# Mutating a minibinder against a Marinomonas Lcl C-terminal domain

The surface this binder covered on its target, an Lcl C-terminal domain-containing protein from Marinomonas, had two parts: a helical face of valines and acidic side chains, and neighbouring loops rich in serine and threonine. The 64-residue minibinder met them with a helix, a strand and nearby loops.

Target sequence: MNKFLIASMLTGVLAVQAQAACNTSTIAATTPNENFTIDEDNGVVLDHTTGLMWKRCVEGFTGADCRSGDAMQSTFVAAVEHIDALNEGEGFAGYNDWRLPNVKELRSIVEERCARPSLNEEVFPLKNTDAADDRTTINSMTLFTSTPTSYYDSTDTFIWTVSFGTGELDRSSLQEYNYIRFFRLVRDAH

Starting binder sequence: MIRFYSAKTGKLLAIAVLKDGYVIIKFPGRRPLKLLVDTNHDAINIVKAFLRDAGETEVRVEVD

Here is the predicted structure of the unmutated complex.
């Protein structure tokens, strides 16, 4: 009898684990809401600490809350070509100078007190879905930066990426594997 | 300046200029691309990746 009552309470705890894991008791937010001005109507976010303007949704997501569409995965070249086409066309929010963030810029929007995702979702919403596989993928997206790296005497070039599962840095080969990744756009705000 | 030619036809396919920690990449008939790149090695590999995606795999590179 008592063992089953304990199991019932544990079911409630498991439901909480389906959400982002944030340590709000001992770790200060690194991307607090007050750092940002959100323009929901135009789909952009001004970051006052960096002077950057972000396109609010990950590329492929649309709508004021980023809940429409599907996130784009592409090669590095295809991501740059997509951005070039956007800028040559209508642009976005009245701007045509969008780009990939460099690695330091992308790291600046990692929320260090949270995981799965390591992101302030009030500022940068992600599509909410009930499908577990889609939820896991969305909550741990690896995004391109524009920052290359290479080893001494290497013939390969890598592109730095940031995983928003935990905020980890990793690298994607341009030559050997030609990985596909997600991406989001940034510009200098002036 | 870095120039990229088709090894098959001799056609100029792209140029790249490194300046102040950036590469400016110019393809014929397109506006320039600007990326944060500070070595010839990485600039060459990035431009080759664009050219490969456009079907150009036999590329001769000249560095001035």

Every structure and every effect on binding described here was computed, and none was measured. Each trial was compared with the working design, the best one up to that point. Mutations are always in the binder, and residues numbered above 64 belong to the target.

## Trial 1: Asp42→Glu

Within the binder, Asp42→Glu decreased predicted affinity for the target. From the binder's helix, Asp42 had rested against target Pro148 and Thr157 and hydrogen-bonded to Ser150 and Thr157. Glutamate, with the same charge but one more carbon, kept only the Pro148 contact. Asp42 stayed.

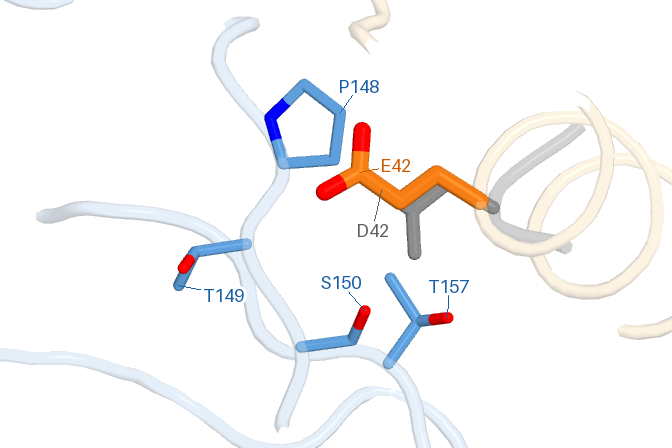
Asp42→Glu near target Pro148, Ser150 and Thr157, with the old side chain in gray, the new one in orange and the target's residues in blue. Here and below, any dashes link polar atoms that lie close in one sampled model; the discussion ignores those that don't recur across predictions.

## Trial 2: Asn45→Phe

With Asn45→Phe, predicted binding went down sharply. Asn45, a helical turn further on, had hydrogen-bonded to target Thr157 and the backbone of Thr155. A phenyl ring can make neither bond, though the mutant could not be placed reliably enough to see what it did instead. Asn45 was retained.

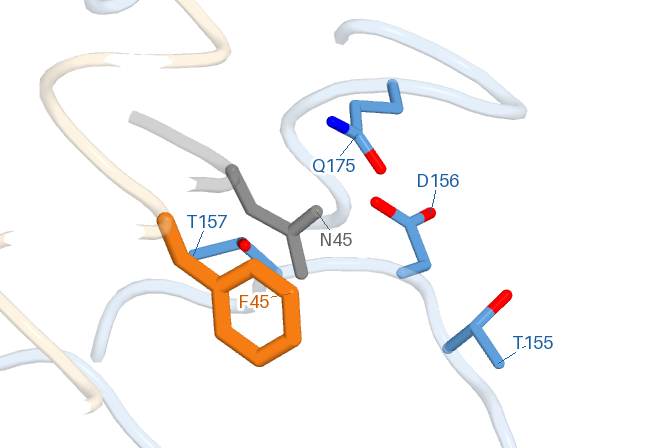
Asn45→Phe beside target Thr155, Asp156 and Thr157.

## Trial 3: Asp42→Phe

Applied to this binder, Asp42→Phe was predicted to be about neutral for binding. The ring gave up both hydrogen bonds and lay against target Pro148 and Thr149. Nonpolar contact may have compensated, so lost hydrogen bonds alone could not account for the glutamate result. The mutation was not adopted.

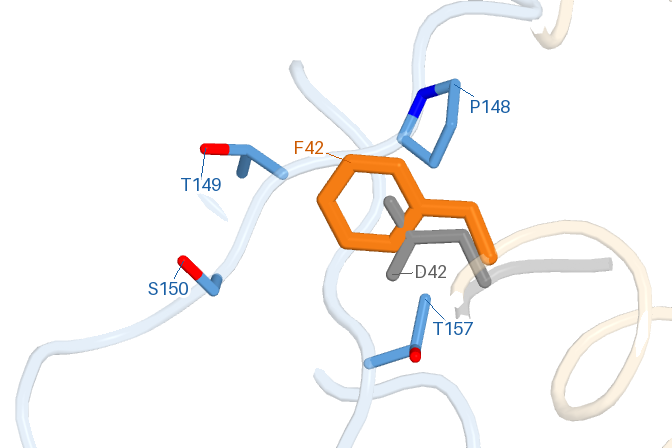
Asp42→Phe with target Pro148, Thr149, Ser150 and Thr157.

## Trial 4: Asp42→Asn

The Asp42→Asn change left modelled affinity essentially unaltered. Asparagine, nearly the same shape as aspartate, reproduced the contact with target Pro148 and the bonds to Ser150 and Thr157. The negative charge seemed dispensable, but with nothing gained, Asp42 remained.

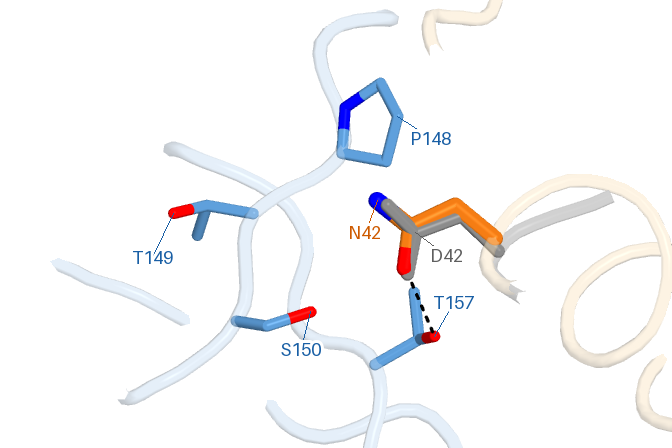
Asp42→Asn near target Pro148, Ser150 and Thr157.

## Trial 5: Asn45→Ser

For Asn45→Ser, computed binding fell steeply. Again there was no trustworthy placement of the binder. Serine is polar, but probably too short to bridge the target's Thr155 backbone and Thr157 as the amide had. The working design was unchanged.

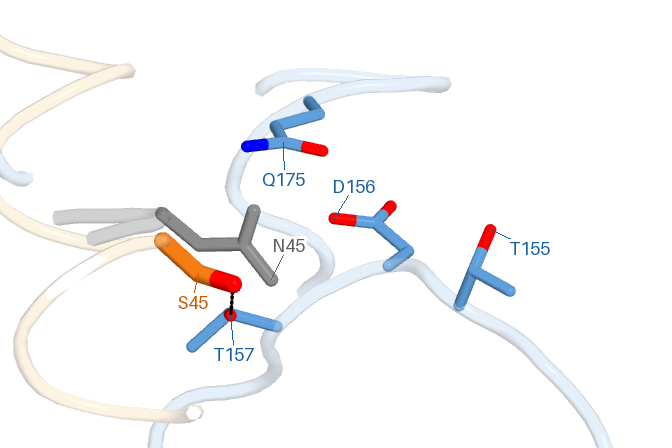
Asn45→Ser alongside target Thr155 and Thr157.

## Trial 6: Leu36→Ala

Leu36→Ala was predicted to be strongly beneficial for binding. Leu36, on the binder's fourth strand, had leaned on target Asn102, whereas alanine only grazed Ser146 and Pro148. Binder His41 gained a hydrogen bond to the target's Thr155 backbone, while Asp42 lost its bond to Ser150. Removing bulk may have let the binder settle better, though these contacts hardly explain so large a gain. Ala36 entered the working design.

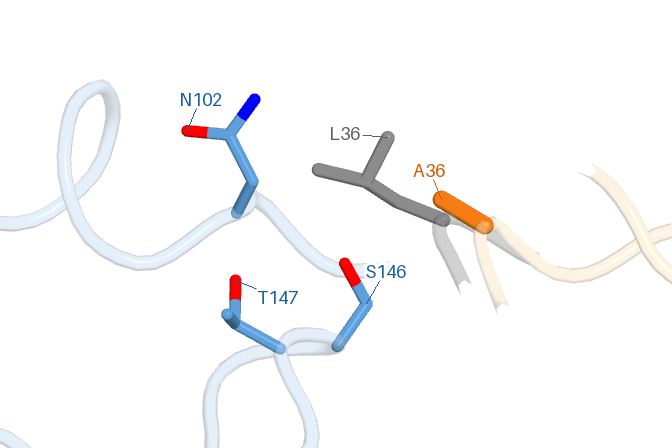
Leu36→Ala near target Asn102, Ser146 and Thr147.

## Trial 7: Leu35→Ile

Next door on the strand, Leu35→Ile greatly decreased predicted affinity. Leucine had sat against target Val80, while isoleucine merely brushed Phe76. The two are isomers, so the likely difficulty was shape: branching closer to the backbone changes where the side chain reaches. Leu35 was kept.

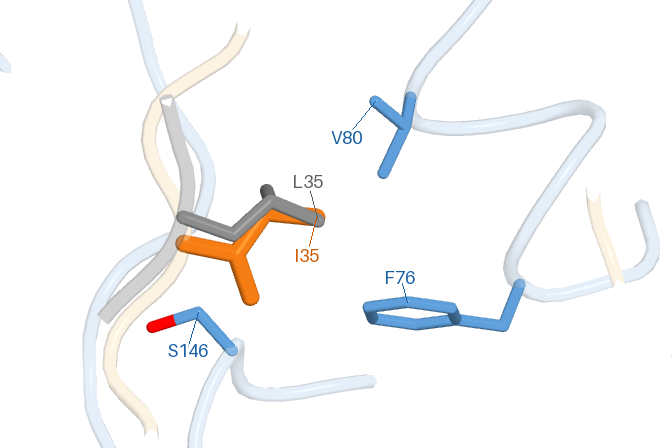
Leu35→Ile facing target Phe76 and Val80.

## Trial 8: Asp53→Glu

With Asp53→Glu, modelled binding went up. Asp53, in the binder's helix, had touched only target Val77. Glutamate kept that contact, reached Thr75 and hydrogen-bonded to both Thr75 and Asn178, while binder Arg52 came against target Gln175. The extra carbon apparently brought the carboxylate within range of polar partners. Glu53 was carried forward alongside Ala36.

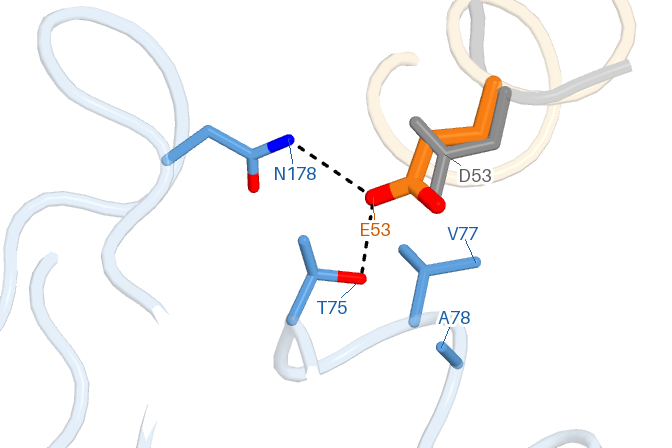
Asp53→Glu among target Thr75, Val77 and Asn178.

## Trial 9: Arg30→Asn

Arg30→Asn was predicted to be detrimental to binding. From a binder loop, Arg30 had formed salt bridges with Glu81 and Asp84 on the target's helical face. Short, neutral asparagine made no lasting contact, suggesting that this acidic pair called for reach and positive charge. Arg30 stayed.

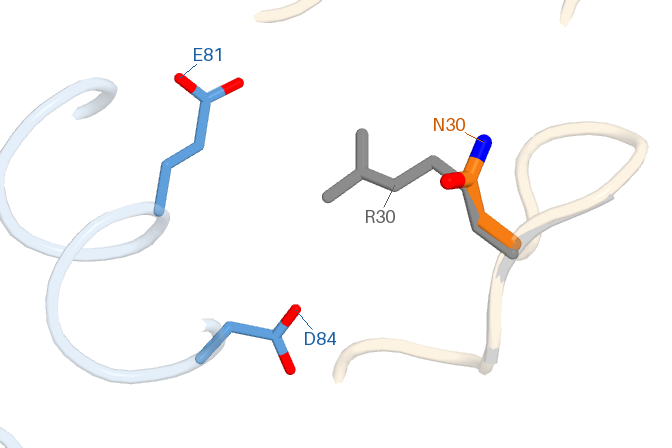
Arg30→Asn opposite target Glu81 and Asp84.

## Trial 10: Asp42→Thr

The Asp42→Thr change markedly lowered computed affinity. Threonine kept target Pro148 but lost Thr157. Further away, binder Arg31 lost its salt bridge and backbone hydrogen bond with target Asp84, and Leu33 took over from Leu35 against Val80. A β-branched residue, often awkward in a helix, may have shifted the whole binder. The mutation was dropped.

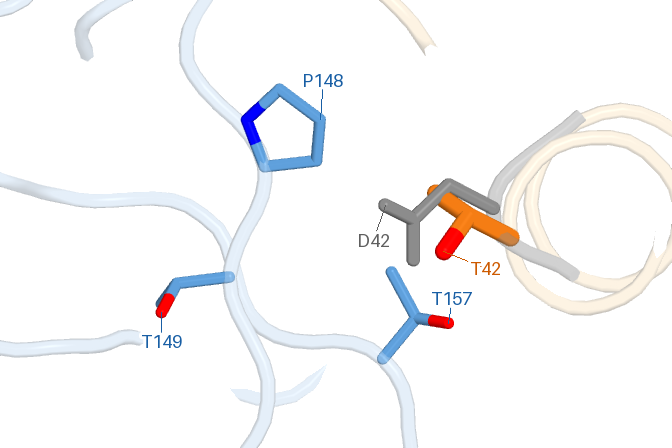
Asp42→Thr beside target Pro148, Thr149 and Thr157.

## Trial 11: Val37→Ala

For Val37→Ala, predicted binding rose. Both side chains at this binder loop position only skimmed target Pro148, and the differences lay elsewhere. Binder His41 gained a bond to the target's Asp156 backbone, Asp42 recovered Ser150 and Ile46 met Pro148, although Arg52 left Gln175. The smaller residue plausibly let the helix seat more snugly. Ala37 joined the working design.

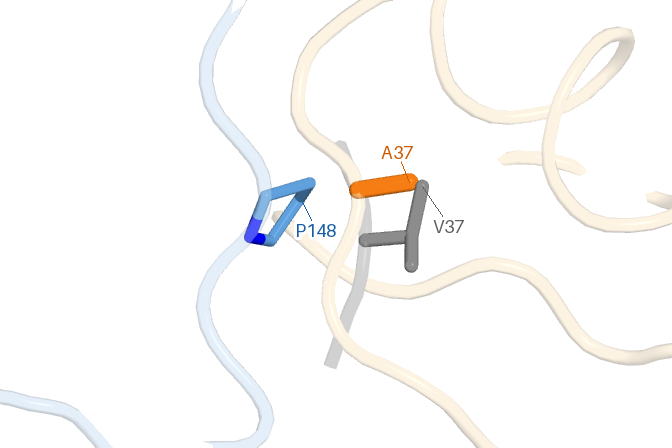
Val37→Ala next to target Pro148.

## Trial 12: Leu35→Tyr

Leu35→Tyr was predicted to be highly detrimental to binding. Tyrosine kept target Val80, added Phe76 and Ser146, and hydrogen-bonded to the Ser146 backbone. Yet the three helix contacts gained in the previous trial all disappeared. The larger ring seemed to win local contacts at the expense of the overall fit, and Leu35 remained.

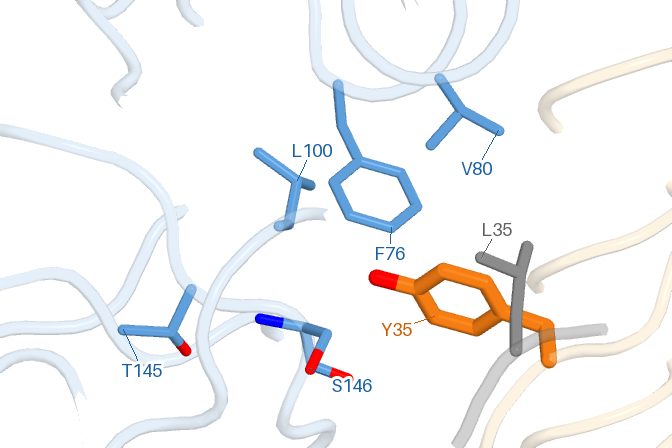
Leu35→Tyr among target Phe76, Val80 and Ser146.

## Trial 13: Asn45→Gln

Lengthening the amide with Asn45→Gln decreased expected affinity. By now Asn45 hydrogen-bonded to target Gln175 as well as Thr157 and the Thr155 backbone. Glutamine still touched Thr157 but bonded only to Gln175, and binder His41 lost its bond to Asp156. Taken with phenylalanine and serine, this pointed to a need for an amide of asparagine's length, so Asn45 stayed.

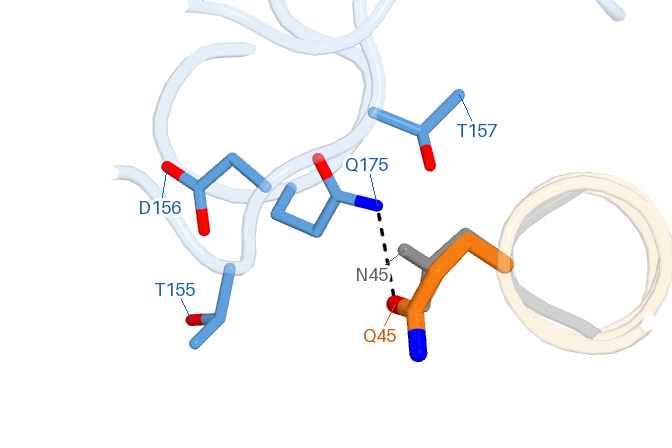
Asn45→Gln near target Thr155, Thr157 and Gln175.

## Trial 14: Phe50→Ser

With Phe50→Ser, computed binding dropped heavily. From the binder's helix, the ring had covered target Val77, Val80 and Glu81, and serine reached only Val77. Binder Arg30 and Arg31 each lost a link to target Asp84, and Asp42 lost Ser150. Uncovering the valines probably loosened the wider interface. Phe50 was retained.

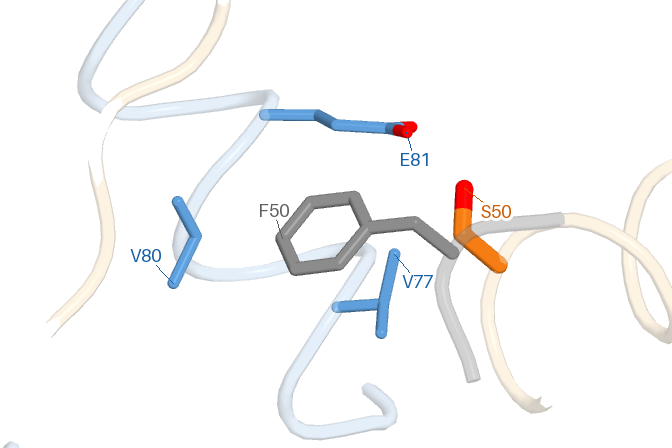
Phe50→Ser over target Val77, Val80 and Glu81.

## Trial 15: Phe50→Met

Phe50→Met was predicted to be very damaging to binding. Methionine reached both target valines but missed Glu81. Binder Lys34 gained a salt bridge to target Asp188, and Ala36 engaged Asn102 and Ser146, but His41 lost Thr155 and Asp156, and Arg31 lost its bond to the Asp84 backbone. A flexible hydrophobic chain apparently could not hold the binder in place as the flat ring had. Phe50 stayed.

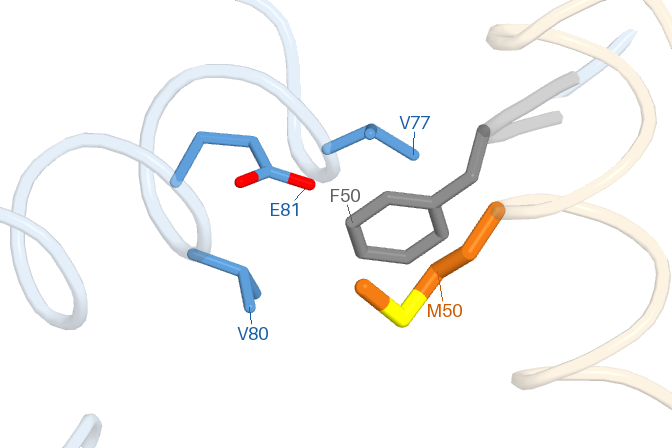
Phe50→Met against target Val77, Val80 and Glu81.

## Trial 16: Leu33→Phe

On the binder's fourth strand, Leu33→Phe reduced modelled affinity. Leucine had touched target Val80 and Asp84, while phenylalanine kept only Val80. Binder Arg31 also lost its bond to the Asp84 backbone, perhaps because the ring crowded this part of the interface. Leu33 was kept.

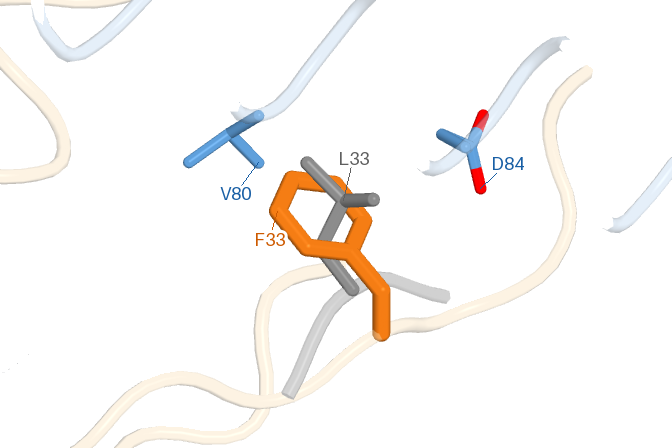
Leu33→Phe beside target Val80 and Asp84.

## Trial 17: Ala37→Glu

For Ala37→Glu, predicted binding went down substantially. Glutamate made only glancing contact with target Ser146 and Pro148, while binder Arg31, His41 and Asp42 lost hydrogen bonds to Asp84, Asp156 and Ser150, respectively. This fitted the earlier preference for alanine over valine, although size and charge could not be separated. Ala37 remained.

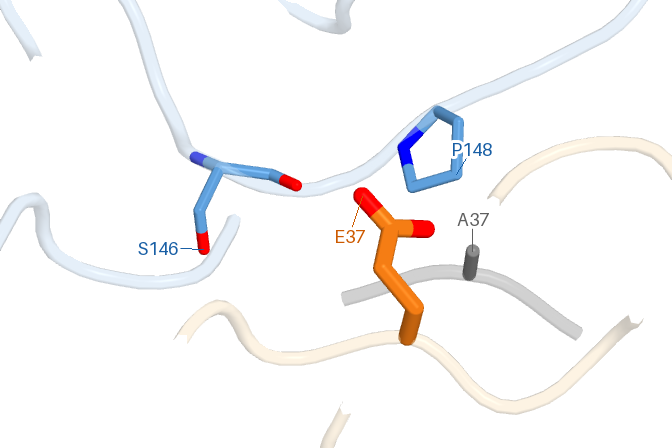
Ala37→Glu near target Ser146 and Pro148.

## Trial 18: His41→Arg

His41→Arg was predicted to be roughly neutral for binding. Like histidine, arginine at this helix position lay against target Thr155 and hydrogen-bonded to the Ser154 backbone. The Asp156 bond was lost, as was the contact between binder Ala49 and target Leu174, at little apparent cost. The mutation was not adopted.

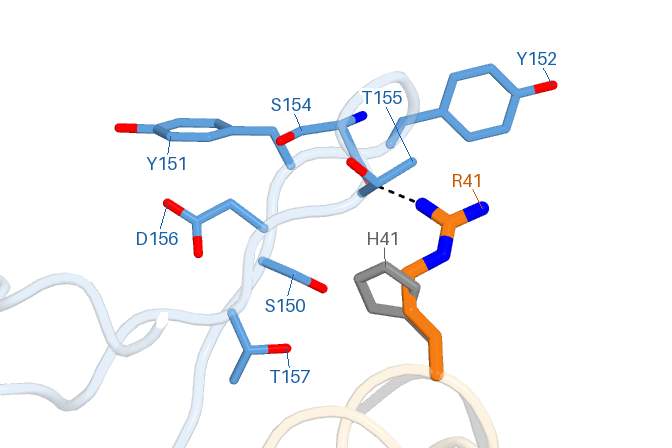
His41→Arg alongside target Ser154, Thr155 and Asp156.

## The resulting design

The best design overall was Leu36→Ala/Val37→Ala/Asp53→Glu. It was predicted to bind far better than the starting binder, and its interface was modelled with confidence.

Final binder sequence: MIRFYSAKTGKLLAIAVLKDGYVIIKFPGRRPLKLAADTNHDAINIVKAFLREAGETEVRVEVD

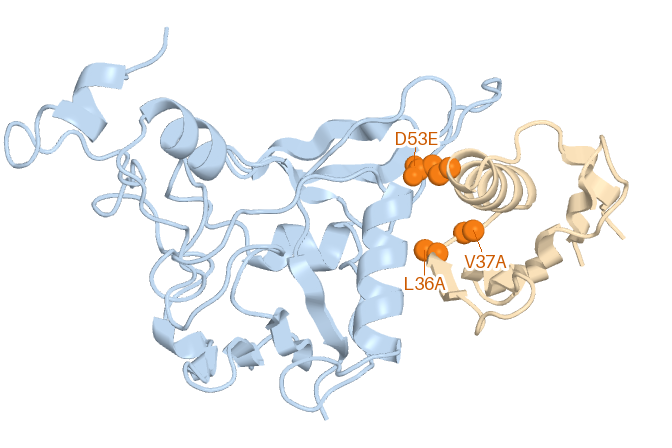
The whole final complex, with the target in pale blue, the binder in pale orange and the side chains that differ from the start as orange spheres.

## What this target wants from a binder

On the target's helical face, the predictions favored an aromatic ring at binder position 50 over Val77 and Val80, with leucines at 33 and 35 also meeting Val80. Around this hydrophobic core they favored long charged side chains: Arg30 for target Glu81 and Asp84, and Glu53 reaching Thr75.

Against the target's loops, they favored asparagine at binder position 45, bonding to Thr155, Thr157 and Gln175. Position 42 accepted aspartate, asparagine or phenylalanine, and position 41 histidine or arginine. Positions 36 and 37 did best as alanines, probably by leaving room for the rest of the interface.

The predictions argued against bulk at binder positions 33, 36 and 37, isoleucine or tyrosine at 35, glutamate or threonine at 42, and giving up Arg30, Asn45 or Phe50. Extra local contacts were no guarantee of better predicted binding when others were lost elsewhere.